User: The target is 30S ribosomal protein S7: MNTVERLLNKLMRSEKWTGKKYSAYRVLREAFEIVAERTKQNPVQVLINAIENAAPREEVTRLKYGGIAVPKAVDVSPSRRVDVALRNIAIGATNASFKSKKPIANCLADEIMNAAKNDAASFAVNKKEEIERIAASAR

The starting antibody Fv is: VH: QVQLQESGAGLVKPSETLSLTCGVAGGAIKFYHWSWIRQPPGKGLEWIGEIAPSGGTDYNPSLKSRVTISVDTSKSQFSLKLSSVTAADTAVYYCARGYGDIDGAKIMEYWGQGTLVTVSS VL: DIQMTQSPSILSASVGDRVTITCRASQSIGRDLAWYQQKPGKAPTLVIYDASTLGSGVPSRFSGTESGTEFTLTISSLQPDDFATYYCQQEYTDVLTFGQGTKLEIK

Predicted complex (target, then binder):
Amino acid sequence: MNTVERLLNKLMRSEKWTGKKYSAYRVLREAFEIVAERTKQNPVQVLINAIENAAPREEVTRLKYGGIAVPKAVDVSPSRRVDVALRNIAIGATNASFKSKKPIANCLADEIMNAAKNDAASFAVNKKEEIERIAASAR
Amino acid sequence: QVQLQESGAGLVKPSETLSLTCGVAGGAIKFYHWSWIRQPPGKGLEWIGEIAPSGGTDYNPSLKSRVTISVDTSKSQFSLKLSSVTAADTAVYYCARGYGDIDGAKIMEYWGQGTLVTVSS
Amino acid sequence: DIQMTQSPSILSASVGDRVTITCRASQSIGRDLAWYQQKPGKAPTLVIYDASTLGSGVPSRFSGTESGTEFTLTISSLQPDDFATYYCQQEYTDVLTFGQGTKLEIK
């Protein structure tokens, strides 16, 4: 499944998007059109750059030692890195659009473009940094 | 790690405005839903309201006419104002961050420790 | 508003017991139900969200299930740390509501 299909699936898996899969497809297409127009780049390549910046490389998990759960920093698998980045891009767009006059497609486009620049305005970049900061403290 | 801390006056006179601030450390403030919840002594939890990243708010209908929630991004704080208080507004007040899962996240994962506000003459 | 009704109000149990706490919604809420644990003098902590998903760091002896509008929190083998008050909370609507609480006491 290609990266675009994975993002569409992340958008559709939210209960707030349930029953709106045709709308989610339209939102994604509109967001890509906005990204292409504003950046003059291939929007799929911009999304790949966004994923690279939003993908956590380490996270905390709890390991059991004799029935005691201990927090430990672990490496994130390549596939999970992509999944986490895409999920957080979708969440960032959804949260920015909630009770806002800004259309969801514009929020998604902004999130993708900001993450691609590794910009602090991206929710996904901020979430990635939070995850990695917590993991670093558990080493 | 994300930490929340309530602050404000612990004693408020009847008919005045209760004003609390939640300081947020260890995480960005502008991306999340931020909630206020209260608990009268010996009683259950009552959701007061929340503010979204857009600045949009949702309030408990029973309190809506008296509640204002706002965010100050530059200070990493969000605030509660509750006007025209009575003894019934005496409670422990909690601030909380909404959980940021794909399912949109009005679930409170991080809570402040709470602050008691007493309404008394 | 969606009313959330918990039962029982108070539950007495012993360490090692299997306990069940119930929360009923006044209408269908899908799976938009969370459970919180609160110890005296402390803030609530998340136990379960989306009806059945464990919160971070929550022991596997906690579980949640749903059937229609009825939601159940189960502790399979009660530990001393589990004596607390439990609240359910719906997030199906923009106006969140809590159940009235269930106090789990040592017998």

Reply: Every structure and binding outcome here is computed, not measured.

User: Take L:E91T, with each chain numbered sequentially, H: and L: marking the antibody's heavy and light chains, and target residues unprefixed. L:Glu91, in CDR-L3, has no lasting contact with the target. Is the edit expected to increase affinity?

Reply: Yes, an increase is expected, and this variant becomes the baseline. L:Thr91 makes no consistent contact either, so the contacts don't explain the gain.

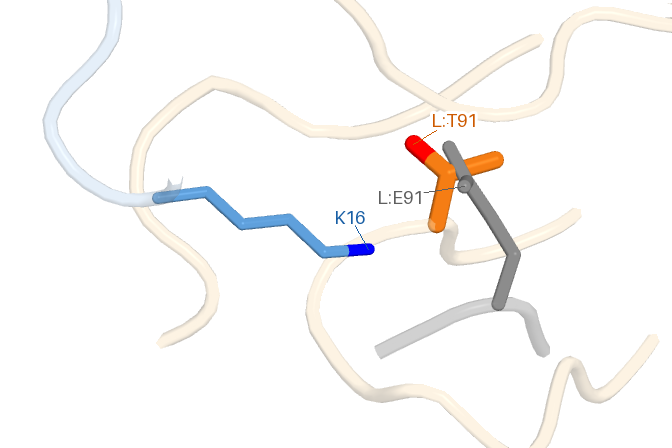
L:E91T is shown with target Lys16, with the old side chain gray, the new one orange and the target blue. Only one of the repeated predictions is pictured each time, with dashes for its possible hydrogen bonds; the text goes by what most predictions agree on, which may be fewer bonds.

User: In CDR-H3, H:Ile102 rests against Lys10 and Ala90 and has a backbone hydrogen bond to Ser14. In CDR-L3, L:Tyr92 has one to Lys16. Would H:I102E/L:Y92I be worth keeping?

Reply: Yes, predicted binding improves, and both edits join the baseline. H:Glu102 forms salt bridges with Arg13 and Arg87 and touches Ile91, while L:Ile92 only grazes Lys16. That lysine gains a backbone hydrogen bond with H:Gly104 and a salt bridge with L:Asp32, though H:Pro53 loses contact with Asn95. Better charge pairing on this basic surface may help, but neither edit can be credited alone.

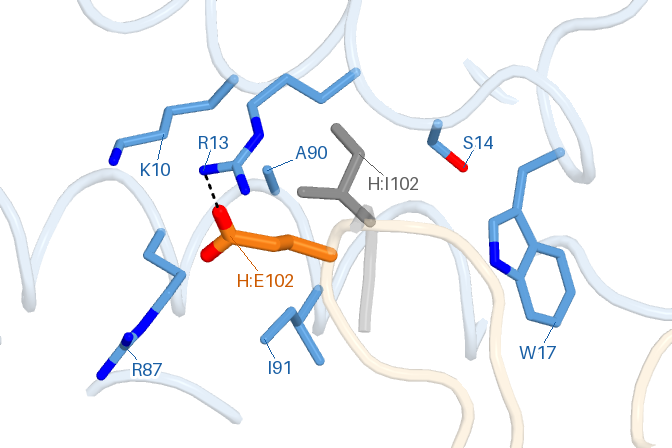
H:I102E is shown among target Lys10, Arg13, Ser14, Arg87, Ala90 and Ile91.

User: H:Gly100, in CDR-H3, offers only a backbone hydrogen bond to Asn95. Give me a call on H:G100I: keep, cut, or indifferent?

Reply: Keep; modelled binding improves, making this the baseline. H:Ile100 retains that bond and settles against Trp17, Thr94 and Phe98, while H:Pro53 regains Asn95. The branched hydrocarbon probably buries a largely nonpolar patch that glycine leaves uncovered.

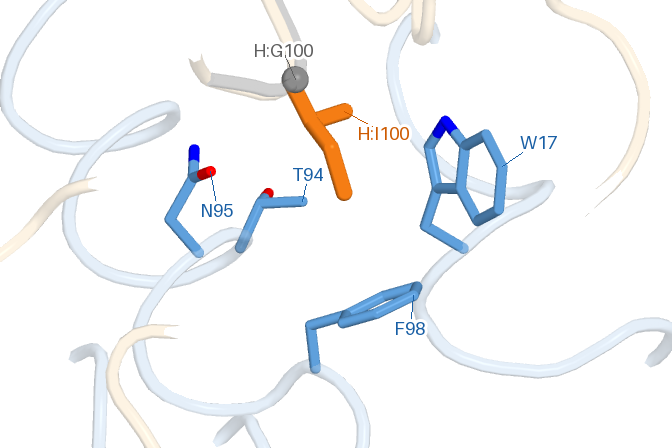
H:G100I is shown with target Trp17, Thr94, Asn95 and Phe98.

User: H:Glu102 now pairs with Arg13 and Arg87, and its backbone hydrogen-bonds to that of Ser14. If the baseline acquires H:E102I, which way would binding move?

Reply: Probably nowhere; the prediction stays flat, so glutamate remains. H:Ile102 lies along Lys10, Arg13, Arg87 and Ile91, and nonpolar contact may offset the lost salt bridges. This hints that L:Y92I mattered in the earlier pair, although the baseline has changed since.

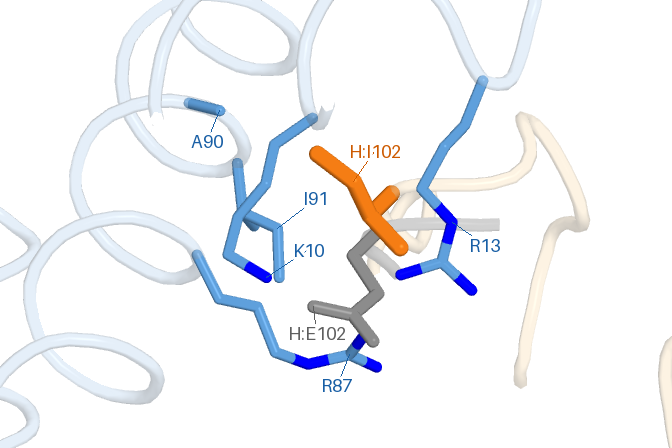
H:E102I is shown with target Lys10, Arg13, Arg87 and Ile91.

User: H:E102Q removes the charge facing those two arginines while keeping a similar shape. Is it expected to increase affinity?

Reply: No; essentially no change is expected, and the baseline stands. H:Gln102 still touches Arg13 and Arg87, without salt bridges. Those bridges may add little net benefit, perhaps because pairing charges means shedding water.

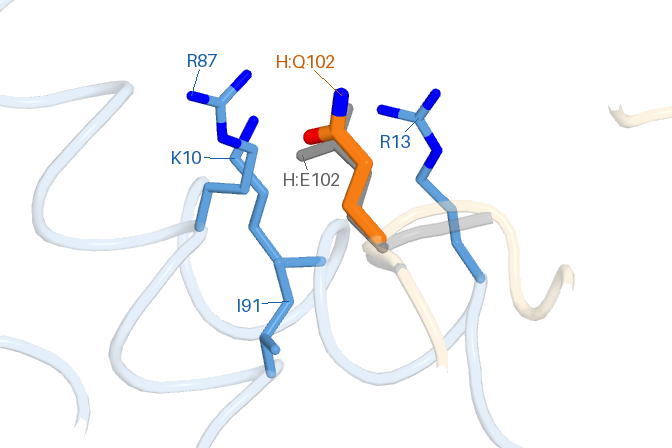
H:E102Q is shown with target Lys10, Arg13, Arg87 and Ile91.

User: H:Tyr110, at the end of CDR-H3, just brushes Glu130 and Ile134. Would H:Y110F be worth adopting?

Reply: Not especially; computed binding barely changes, and tyrosine stays. H:Phe110 has no stable contact, and H:Val2 leaves Glu130. H:Glu109 loses both its salt bridge to Lys127 and its unfavorable proximity to Glu130, changes that may roughly cancel.

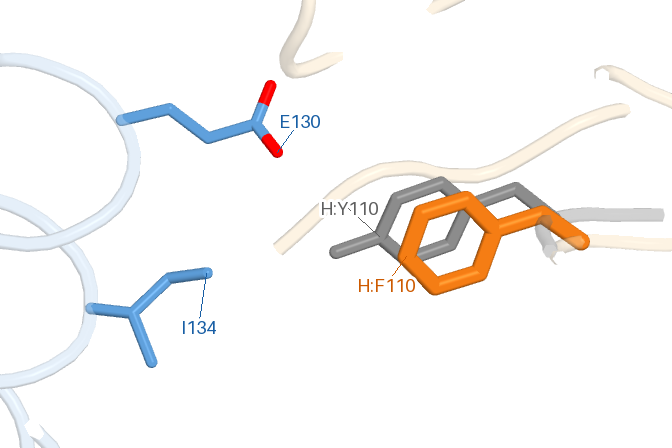
H:Y110F is shown with target Glu130 and Ile134.

User: H:Lys106, in CDR-H3, lies against Trp17 and Phe98. What is the call on H:K106D: keep, cut, or indifferent?

Reply: Cut; predicted binding worsens. H:Asp106 holds neither ring, and the salt bridge between L:Asp32 and Lys16 disappears. Lysine's long, positively tipped chain probably suits these aromatic residues better than a short acid does.

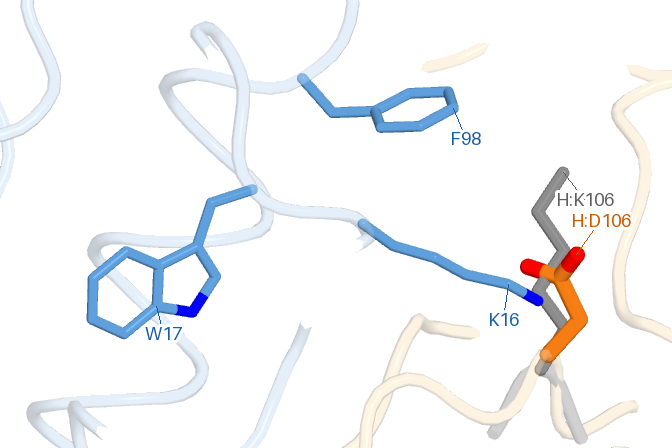
H:K106D is shown with target Lys16, Trp17 and Phe98.

User: Suppose H:K106Y instead replaces that lysine beside Trp17 and Phe98. Where would binding go?

Reply: Downward, according to the prediction, so lysine stays. H:Tyr106 also fails to engage the target. H:Ala52 shifts from Phe98 to Lys99, which gains a salt bridge with H:Glu50, while H:Val2 and H:Arg97 both lose Glu130. With aspartate and tyrosine both faring worse, this position probably needs lysine's flexible reach, its charge, or both.

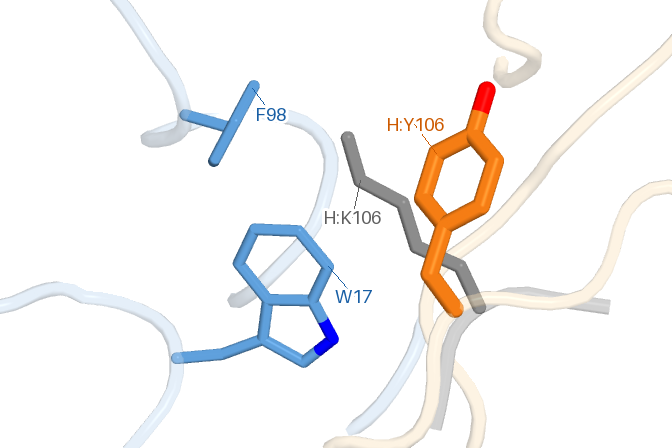
H:K106Y is shown with target Trp17 and Phe98.

User: H:Tyr32, in CDR-H1, leans on Phe123. Should H:Y32W raise affinity?

Reply: No; it is expected to stay about level, leaving the baseline as it is. H:Trp32 also meets Phe123, while H:Glu109 loses its salt bridge to Lys127. The larger ring finds no additional partner, so either aromatic seems sufficient.

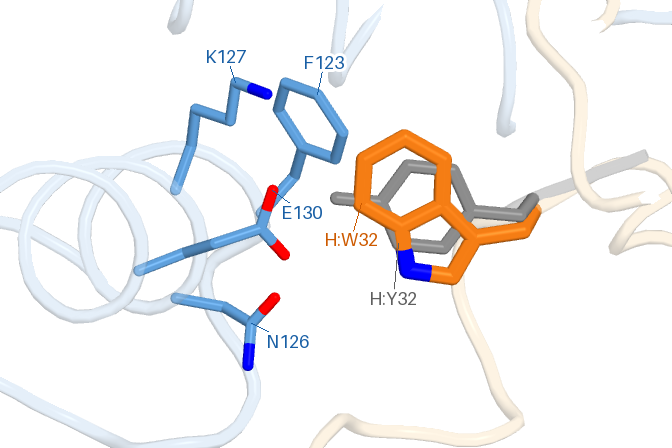
H:Y32W is shown with target Phe123, Asn126, Lys127 and Glu130.

User: H:E102S puts a small polar residue where glutamate bridges Arg13 and Arg87. Would it be worth keeping?

Reply: Not especially; modelled binding hardly moves, so it isn't carried forward. H:Ser102 contacts Arg87 and Ile91. The similar results for glutamate, isoleucine, glutamine and serine suggest a permissive position.

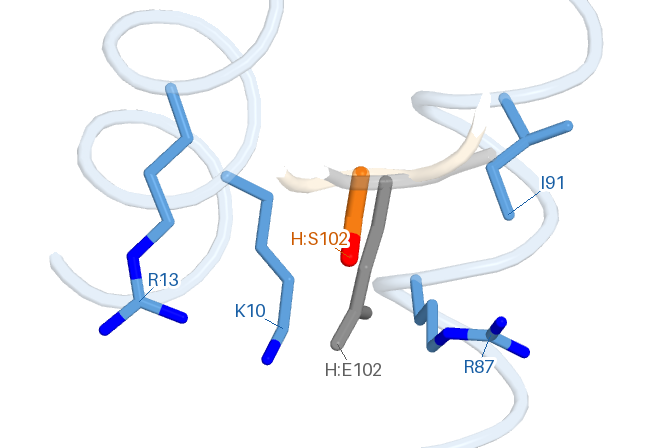
H:E102S is shown with target Lys10, Arg13, Arg87 and Ile91.

User: H:Ile100 covers Trp17, Thr94 and Phe98, while H:Glu102 pairs with the arginines. Keep, cut, or indifferent on H:I100E/H:E102I?

Reply: Cut; computed binding worsens. H:Glu100 keeps the backbone bond to Asn95 but trades the nonpolar patch for a salt bridge with Lys16, which loses its links to H:Gly104 and L:Asp32. H:Ile102 touches Arg87, Ala90 and Ile91, H:Asp101 pairs with Arg87, and L:Asp94 meets Phe98. Since H:E102I alone is neutral, H:I100E is the likely cause, plausibly through lost hydrophobic burial.

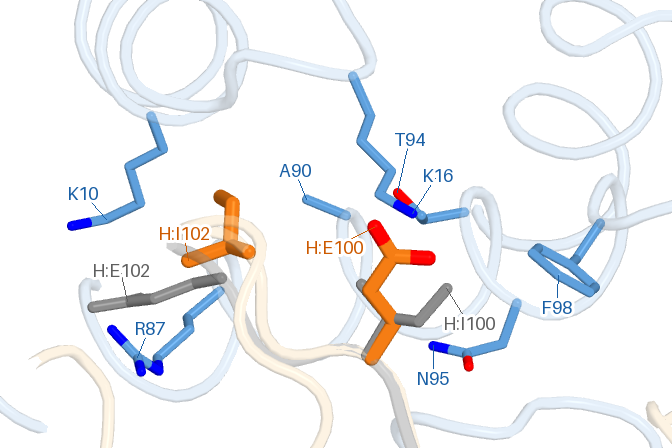
H:I100E/H:E102I is shown with target Lys16, Arg87, Ala90, Thr94, Asn95 and Phe98.

User: H:Phe31, in CDR-H1, nestles among Ala121, Ser122, Phe123 and Asn126, and H:Glu102 engages Arg13, Ser14 and Arg87. Which direction would H:F31D/H:E102F take binding?

Reply: Sharply downward in the prediction, so neither edit is kept. The antibody adopts a different pose. H:Asp31 hydrogen-bonds to target Asn106, and H:Phe102 sits among Lys16, Trp17, Thr94, Ser97, Phe98 and Ile104. Losing the ring of H:Phe31 may release an anchor, or the new phenylalanine may favor another site; this variant cannot separate the two.

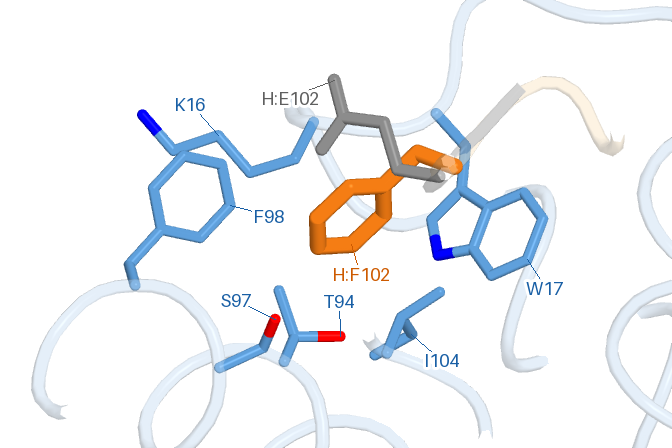
H:E102F is shown with target Lys16, Trp17, Thr94, Ser97, Phe98 and Ile104, with the old binder laid onto the new pose.

User: L:Thr93, in CDR-L3, has no regular partner on the target. Is L:T93V expected to increase affinity?

Reply: No; no real change is expected, and threonine stays. L:Val93 has no partner either, so swapping a hydroxyl for a methyl probably matters little to the interface.

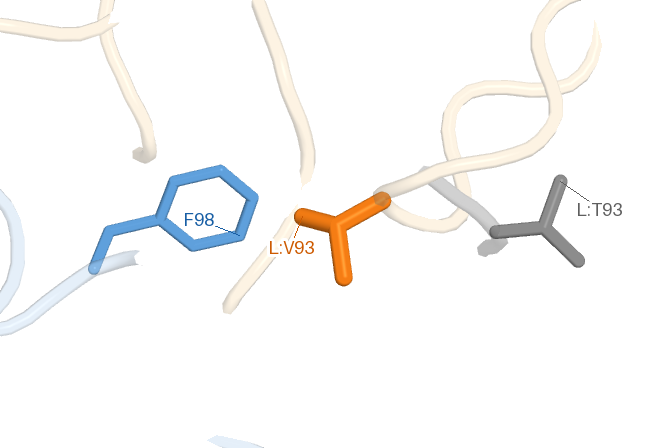
L:T93V is shown with target Phe98, with the old binder superimposed on the new pose.

User: H:Tyr32 rests on Phe123, and H:Gly56, in CDR-H2, skims Lys99. Would H:Y32P/H:G56S be worth adopting?

Reply: No, predicted binding declines steeply. H:Ser56 makes fuller contact with Lys99, but H:Pro32 loses Phe123. H:Val2 also leaves Glu130, and the backbone bond between H:Glu102 and Ser14 goes. Proline removes an aromatic contact and may distort CDR-H1, making it the more plausible cause, though neither edit is tested alone.

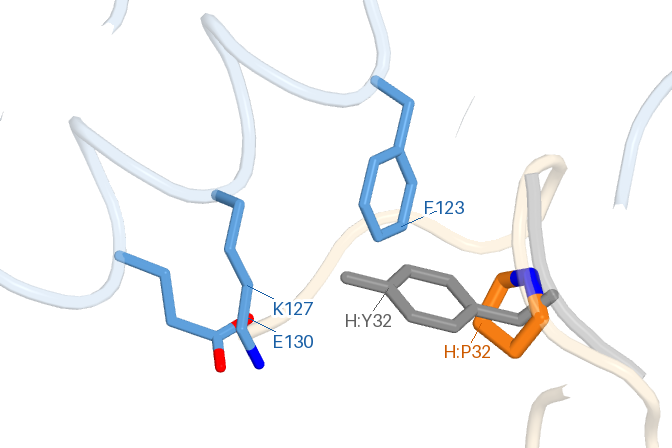
H:Y32P is shown with target Phe123, Lys127 and Glu130.

User: Which variant ranks best overall?

Reply: The one carrying H:G100I/H:I102E/L:E91T/L:Y92I. It is predicted to bind far better than the starting antibody, with a confidently modelled interface.

Its sequence is: VH: QVQLQESGAGLVKPSETLSLTCGVAGGAIKFYHWSWIRQPPGKGLEWIGEIAPSGGTDYNPSLKSRVTISVDTSKSQFSLKLSSVTAADTAVYYCARGYIDEDGAKIMEYWGQGTLVTVSS VL: DIQMTQSPSILSASVGDRVTITCRASQSIGRDLAWYQQKPGKAPTLVIYDASTLGSGVPSRFSGTESGTEFTLTISSLQPDDFATYYCQQTITDVLTFGQGTKLEIK

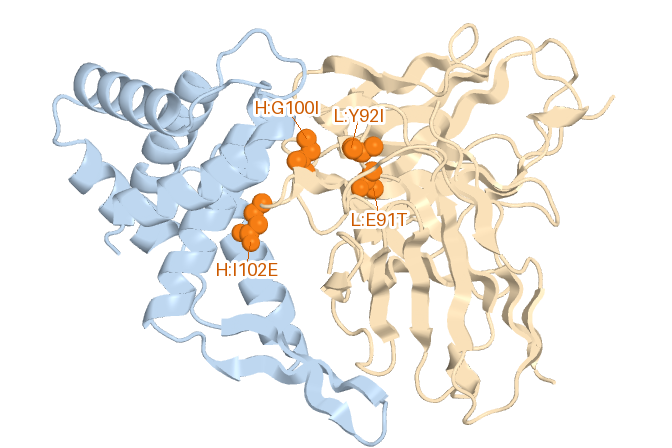
The whole final complex is shown with the target pale blue, the binder pale orange and side chains that differ from the start as orange spheres.

User: What does this target want from a binder?

Reply: The predictions favor covering Trp17 and Phe98 with a hydrophobic side chain at H:100 and a long, flexible, positive one at H:106. They also appear to favor aromatics at H:31 and H:32 against Phe123, though the losses there come from paired edits.

Polar contacts surround these patches: H:Ser54 with the backbone of Phe98 and Lys99, H:Asp58 and L:Asp94 with Lys99, L:Asp32 with Lys16, and H:Arg97 with Glu130. None of these antibody residues is varied directly. H:102 accepts glutamate, glutamine, isoleucine or serine, so its salt bridges look optional. L:Thr91 is preferred to glutamate without an evident contact, and L:Ile92 is supported only as part of a pair.

The predictions argue against glutamate at H:100, aspartate or tyrosine at H:106, and combinations that strip either aromatic ring from H:31 or H:32.